# Substitutions in a minibinder designed against complement C1q-like protein 3

The target was complement C1q-like protein 3 from Euacanthomorphacea.

Target sequence: MFCFLSSEKPKVAFYAGLTNAGQLGPYNTDITLNYSKVFTNIGNAYNPSTGFFTAPVKGVYNLQFTVFGYYASNSGVYVYKNNQKIMLNWERNSNDLVPEYFTNSLVLELTAGDVIYLVLPSGNSIFDDVNNYSTFSGSLLFTL

Starting binder sequence: QEILSKEEQDAYAEEIMAYIQSKAIQGASIEKQPEAILKVNRLTMKGAVTKEEFEAVFQEVKEILQ

Predicted starting complex, target first:
């Protein structure tokens, strides 16, 4: 008896922009960010209703976080895995109307059901518009 | 008991997420914000969701963010 298994590897990739509305923050509290402008969502692992990425399979993932600062402010995002902060991607822009981009990335082993999300820290701001300056993206590199 | 359309599901999810953000801005339990969002996330990732399921999650979210 032959058992035929699918050999197709999972395809997981997403790319989302934050907002068309310009500056967000500062707030007196941390705010979980929803990157609602979805351009890529292969495998449907990114949820534009919540802003959460959920790993669908155990594997190694590449994740990228671009923050754009346009006004004099502290601009940053905490990166969370489940309930743990695992990175701060942050910069201080000393001048208004000066574009500053900063991108960090992570290569993480994740288990199915692990979530990755971004949080605007209290007192920080972030800027985005139709040009997609502030983004959240990632892909599955390989399963484990 | 009826499975909501995608548009209806998105509208309910948006309502719950707006509530969560409003409570966070008002200074309600900041550490509870991701817990509340995770409830919405699990529901919307499940697919094939009823109005009753959204209402139940909304009640859970309200309790988390009291």

All structures and binding effects described here were predicted by computation rather than measured.

## Round 1: M45Q and F54M

The starting binder served as the first working design. M45Q replaced a helix 2 methionine that lay against target A45 and N47, and F54M changed a helix 3 residue with no lasting target contact. Once both substitutions were made, the binder was predicted to grip the target more loosely, and neither was kept. Q45 hydrogen-bonded to target T54 but gave up the methionine's packing. This may have been a poor exchange, although F54M could also have contributed.

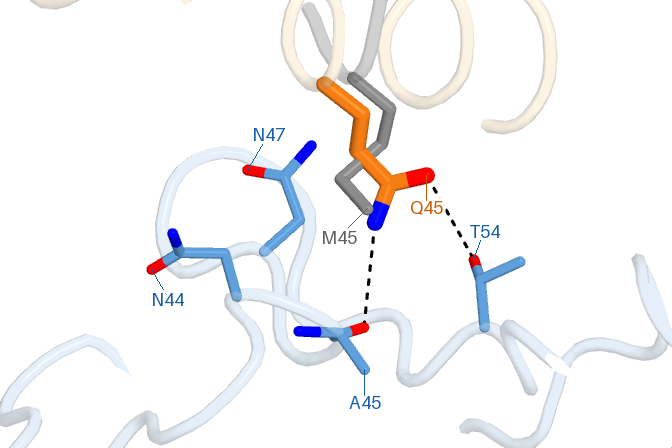
M45Q beside target N44, A45, N47 and T54, with the old side chain gray, the new one orange and target residues blue. Throughout, dashed lines are the polar contacts of just the one model drawn; the text counts only contacts that most of the models share.

## Round 2: Q33A and M45H

Q33A removed a helix 2 amide that hydrogen-bonded to the backbone of target D30 and to both backbone and side chain of target T32. M45H replaced the methionine resting on target A45 and N47. Relative to the working design, the pair was predicted to strongly disfavor complex formation and was discarded. The variant could not be placed reliably on the target. Alanine cannot supply glutamine's hydrogen bonds, but the two substitutions' effects were not separable.

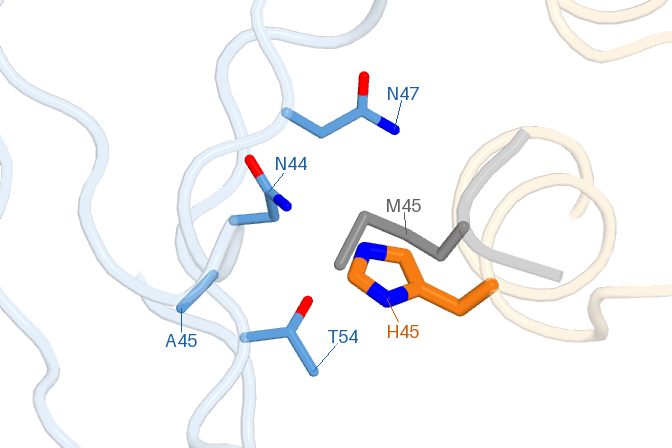
M45H beside target N44, A45, N47 and T54.

## Round 3: Q21V

Q21V altered a helix 1 glutamine that only grazed target I31. The variant's predicted affinity decreased sharply, and glutamine was retained. V21 made no persistent contact with the target. So faint a lost contact did not explain so large an effect.

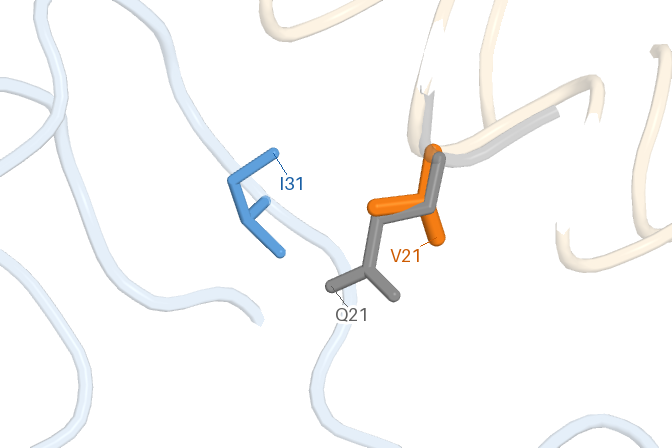
Q21V beside target I31.

## Round 4: A24E

A24E put a longer, acidic side chain on helix 1, where alanine had brushed target T29 and I31. Compared with the working design, it was predicted to reduce affinity and was not adopted. E24 packed against target I31 and T32 and hydrogen-bonded to the latter's backbone and side chain. Binder Q33, however, lost its bonds to the backbone of target D30 and T32, suggesting that glutamate competed for a loop that was already engaged.

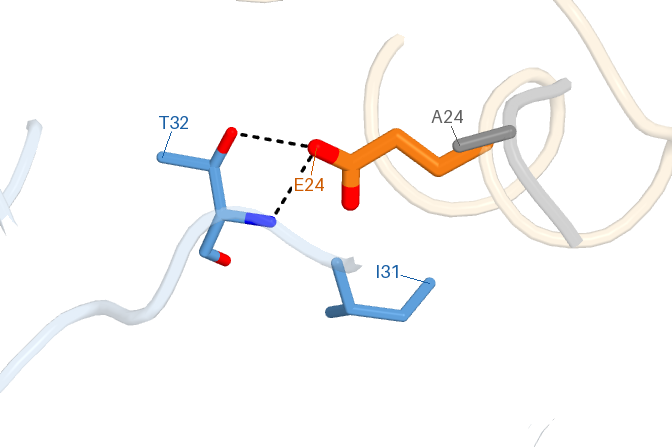
A24E beside target I31 and T32.

## Round 5: E31K and K46R

E31K reversed a charge on helix 2, while K46R exchanged one basic residue for another on the same helix. Neither original residue contacted the target consistently. Carrying both, the binder was improved in predicted binding and became the working design. K31 and R46 also formed no stable contacts, leaving the gain unexplained. A longer-range electrostatic effect was possible, but neither substitution was tested alone.

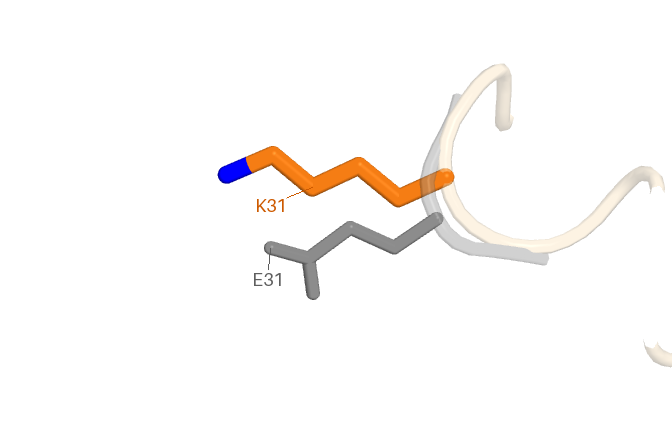
E31K, with no target residue near enough to be drawn.

## Round 6: I37R

I37R introduced a charge on helix 2 where isoleucine had nestled against target T32, T50 and F52. With this substitution, the binder was expected to hold the target far more loosely, so I37 stayed. Arginine hydrogen-bonded to the backbone of target T32 and T50 but no longer packed against T50, and binder Q33 lost its bonds to target T32. A long, charged side chain probably suited this patch of methyl groups and an aromatic ring poorly.

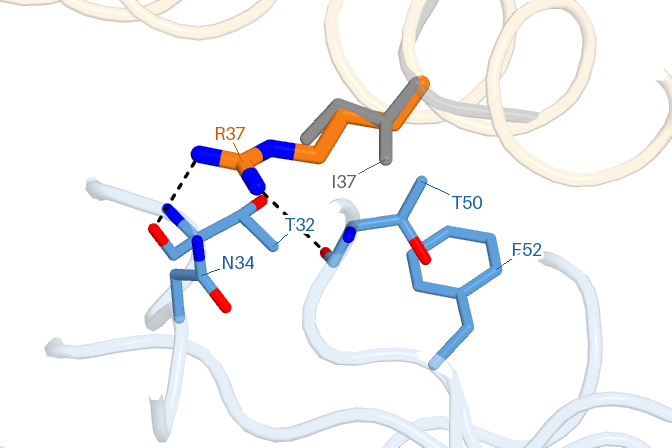
I37R among target T32, N34, T50 and F52.

## Round 7: A24V and I30V

A24V enlarged the helix 1 alanine that skimmed target T29 and I31, and I30V shortened a helix 2 residue lying against target T29 and D30. In the prediction, the pair seemed to leave complex formation about unaffected, and it was not carried forward. V24 touched the loop only lightly, and V30 kept target D30 but lost T29. Binder I25 and Q33 gained packing against target I31 and T32, respectively, so small gains and losses may have cancelled.

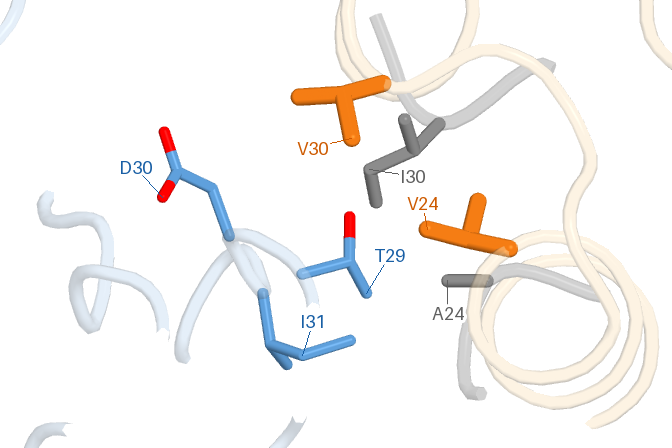
I30V and A24V beside target T29, D30 and I31.

## Round 8: M17S

M17S replaced the helix 1 methionine that rested on target T50 with a small polar residue. Computed affinity decreased markedly, and the working design was left as it was. S17 formed a hydrogen bond to the backbone of target S49, but the packing against T50 disappeared. The new bond apparently could not make up for methionine's reach and nonpolar surface.

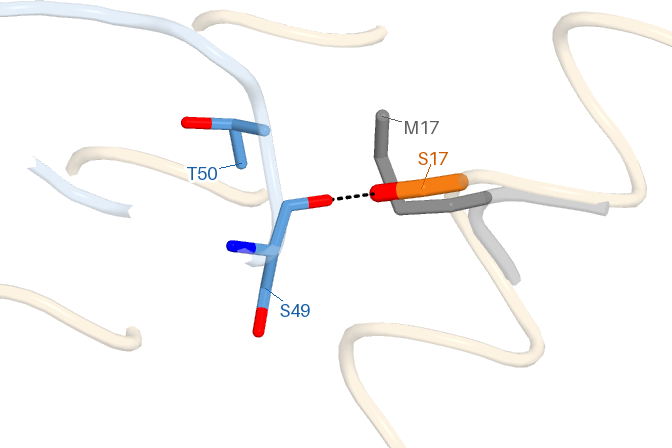
M17S beside target S49 and T50.

## Round 9: A24E

A24E was tried again, now alongside K31 and R46, at the alanine lightly touching target T29 and I31. It was predicted to reduce affinity relative to the working design and was dropped. E24 again packed against target I31 and T32 and hydrogen-bonded to T32. This time binder Q33 lost its bond to the side chain of target T32 as well as its backbone bonds, supporting the idea of competition.

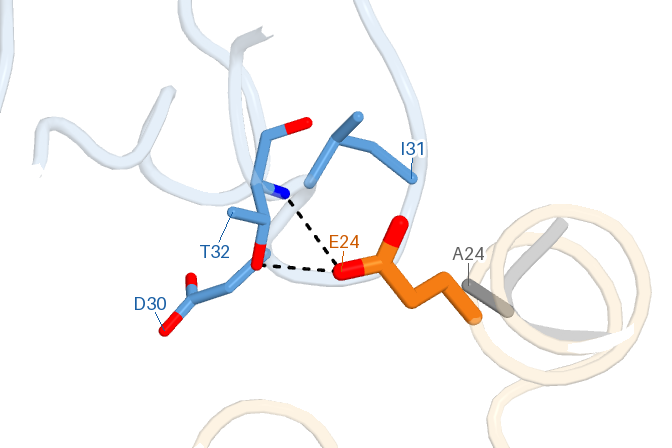
A24E beside target D30, I31 and T32.

## Round 10: Q33I

Q33I exchanged the glutamine that hydrogen-bonded to target D30 and T32 for a branched hydrocarbon. Carrying it, the binder was impaired in modelled binding, and Q33 was kept. I33 made only glancing contact with target T32. Exposed backbone groups need polar partners, which likely explained the preference for glutamine.

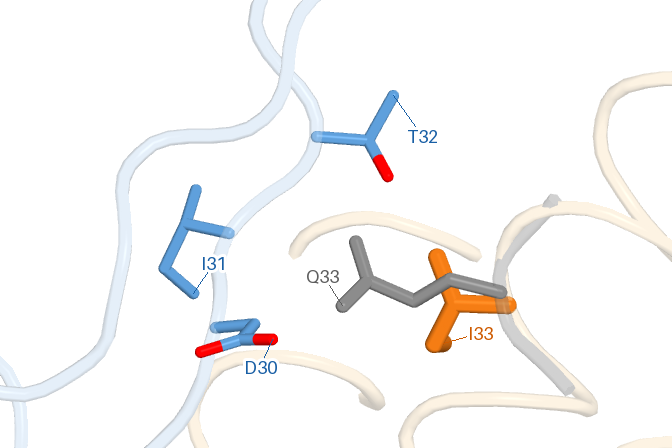
Q33I beside target D30, I31 and T32.

## Round 11: M17L and I37L

M17L and I37L placed leucine at two hydrophobic positions. Both original residues touched target T50, and I37 also met target T32 and F52. Once these changes were made, the predicted grip was much looser, and both were rejected. L17 packed against target S49 and T50, whereas L37 kept target T32 and F52 but lost T50. Side-chain shape thus appeared to matter beyond hydrophobicity, although either leucine could have been responsible.

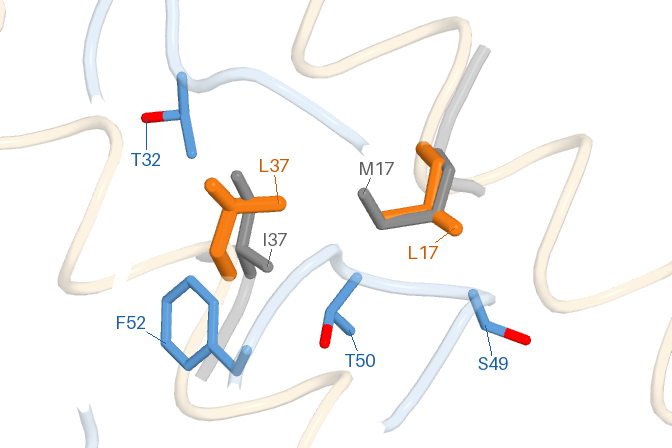
I37L and M17L among target T32, S49, T50 and F52.

## Round 12: Q33E and M45H

Q33E turned the amide bonded to target D30 and T32 into a carboxylate, and M45H replaced the methionine covering target A45 and N47. Relative to the working design, the pair was computed to disfavor complex formation heavily and was set aside. E33 still bonded to target T32 but not to the D30 backbone, and H45 merely brushed target N44, N47 and T54. Both the lost packing and a negative charge near target D30 were plausible causes.

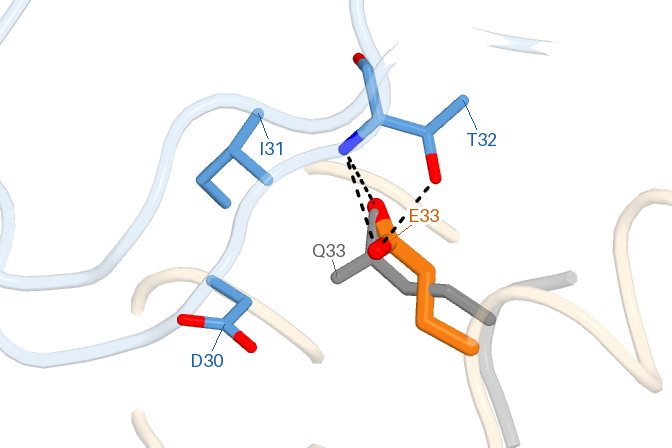
Q33E beside target D30, I31 and T32.

## Round 13: E14A and I30F

E14A removed a helix 1 charge with no regular target contact, and I30F substituted an aromatic ring for the isoleucine against target T29 and D30. Predicted affinity increased, and this variant became the working design. A14 stayed out of the interface, while F30 left target T29, retained D30 and reached Y80 and V119 on the target's strands. The ring's broader reach offered a likely reason, though E14A may have helped too.

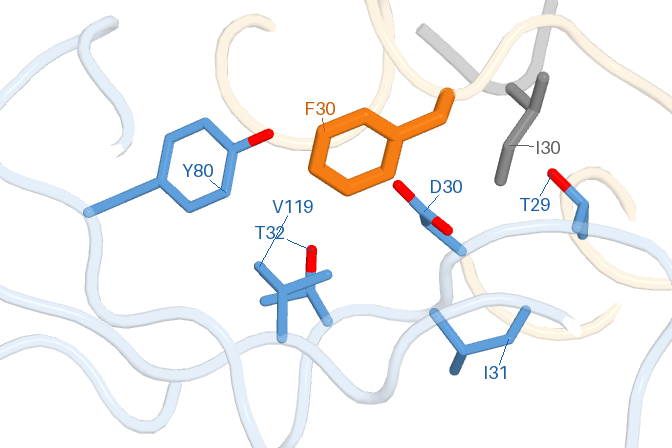
I30F among target T29, D30, I31, T32, Y80 and V119.

## Round 14: A24T

A24T added a methyl and a hydroxyl to the alanine just touching target T29 and I31. It was predicted to enhance affinity and was taken into the working design. Binder T24 packed against target I31, as Q21 and F30 now did. F30 lost target Y80, and Q33 lost its bond to the backbone of target D30. Threonine seemed large enough to consolidate packing around target I31 without displacing binder Q33 from target T32, as glutamate had.

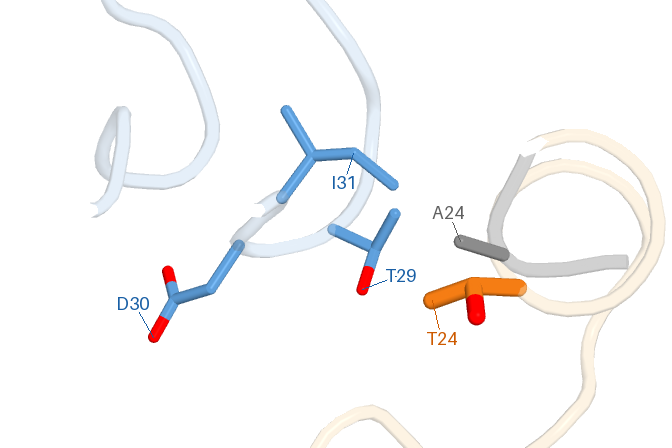
A24T beside target T29, D30 and I31.

## Round 15: I37Y

I37Y put a phenol ring in place of the isoleucine seated on target T32, T50 and F52. Carrying it, the binder was severely impaired in predicted binding, and isoleucine remained. Y37 lost target T50. Although binder N41 gained a bond to target T54, Q21 ceased packing against target I31, as did F30 and Q33 against target T32. The ring was probably too bulky, and like arginine and leucine it failed to reproduce isoleucine's fit against target T50.

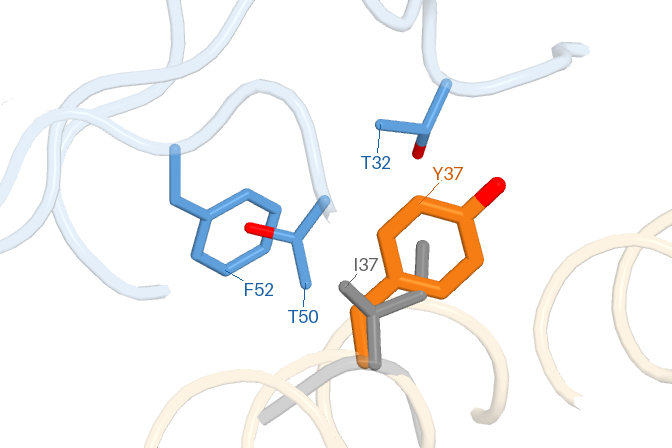
I37Y among target T32, T50 and F52.

## Round 16: T24W and V40Y

T24W and V40Y introduced large aromatic residues where threonine met target I31 and a helix 2 valine met target T50. With both in place, the binder was expected to grip far more loosely than the working design, and neither was retained. No dependable bound arrangement emerged. Crowding at either position was plausible, but could not be confirmed from contacts.

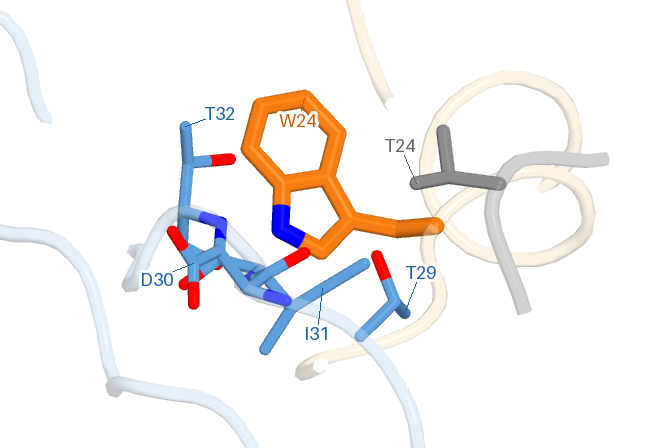
T24W, laid onto the earlier design's pose, beside target T29, D30, I31 and T32.

## Round 17: T24S and N41K

T24S trimmed the threonine against target I31. N41K replaced a helix 2 asparagine that hydrogen-bonded to target N47 and T50 and lay against T50 and F52. Together they were predicted to disfavor complex formation greatly and were discarded. The variant's position on the target was uncertain. Lysine's side chain cannot accept hydrogen bonds as an amide does, and serine lacks threonine's methyl group, so either could have mattered.

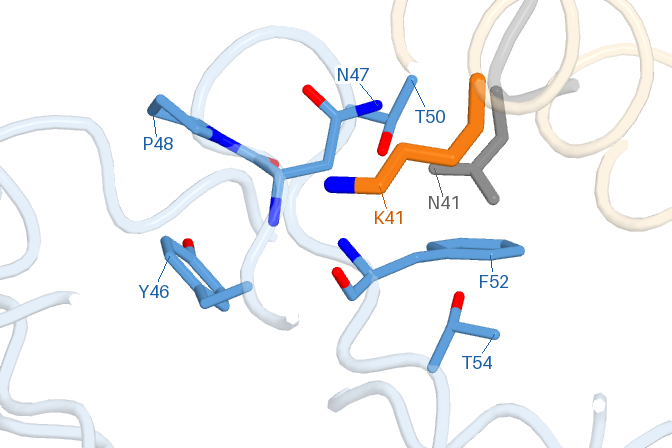
N41K, laid onto the earlier design's pose, among target Y46, N47, P48, T50, F52 and T54.

## Round 18: L38F and N41Q

L38F enlarged a helix 2 leucine contacting target F52 and V115, and N41Q lengthened the amide bonded to target N47 and T50. The variant's modelled affinity decreased, and it was not adopted. F38 lost target V115. Q41 kept its hydrogen bonds and added target T54 as a partner, but its packing shifted from target T50 to N47. Binder F30 regained target Y80, while M45 lost target A45. The larger residues may have fitted less closely, though their effects were not separated.

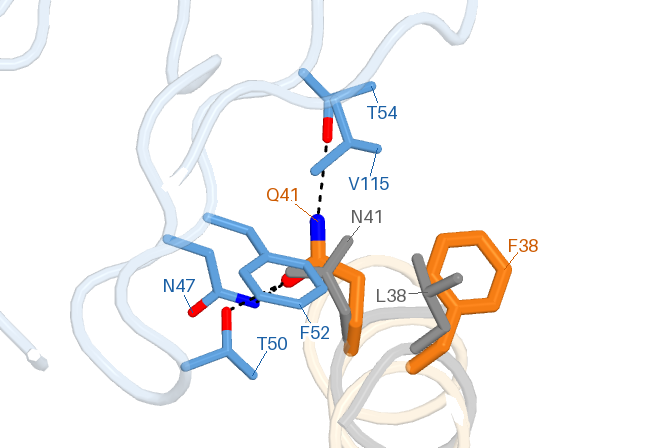
N41Q and L38F among target N47, T50, F52, T54 and V115.

## The final design and the target's preferences

The best design was that of round 14, carrying E14A, A24T, I30F, E31K and K46R. It was predicted to bind far better than the starting binder, and its interface was modelled with confidence.

Final binder sequence: QEILSKEEQDAYAAEIMAYIQSKTIQGASFKKQPEAILKVNRLTMRGAVTKEEFEAVFQEVKEILQ

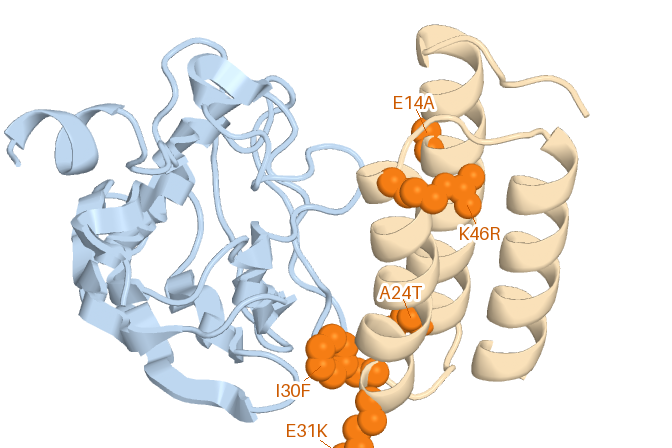
The final complex, with the target pale blue, the binder pale orange and side chains that differ from the start as orange spheres.

The predictions favored close packing around target T50 and F52. This called for a compact, β-branched isoleucine at binder position 37, a long nonpolar methionine at 17 and a short amide at 41, bonded to target N47 and T50. Binder L38, V40 and M45 supplied surrounding nonpolar contacts, although they were only varied in paired substitutions. Binder I25, P34 and T44 also touched the target but went untested.

Along the target loop from D30 to T32, the predictions favored glutamine at binder position 33 to hydrogen-bond with target T32, and a modest threonine at 24 against target I31. Phenylalanine at 30, reaching target V119, was favored together with E14A, and the pair E31K and K46R helped without direct contact.

The predictions argued against charge or bulk at binder position 37, glutamate at 24, isoleucine at 33, serine at 17 and valine at 21. New hydrogen bonds did not improve predicted binding when they came at the cost of established packing or of binder Q33's hold on target T32.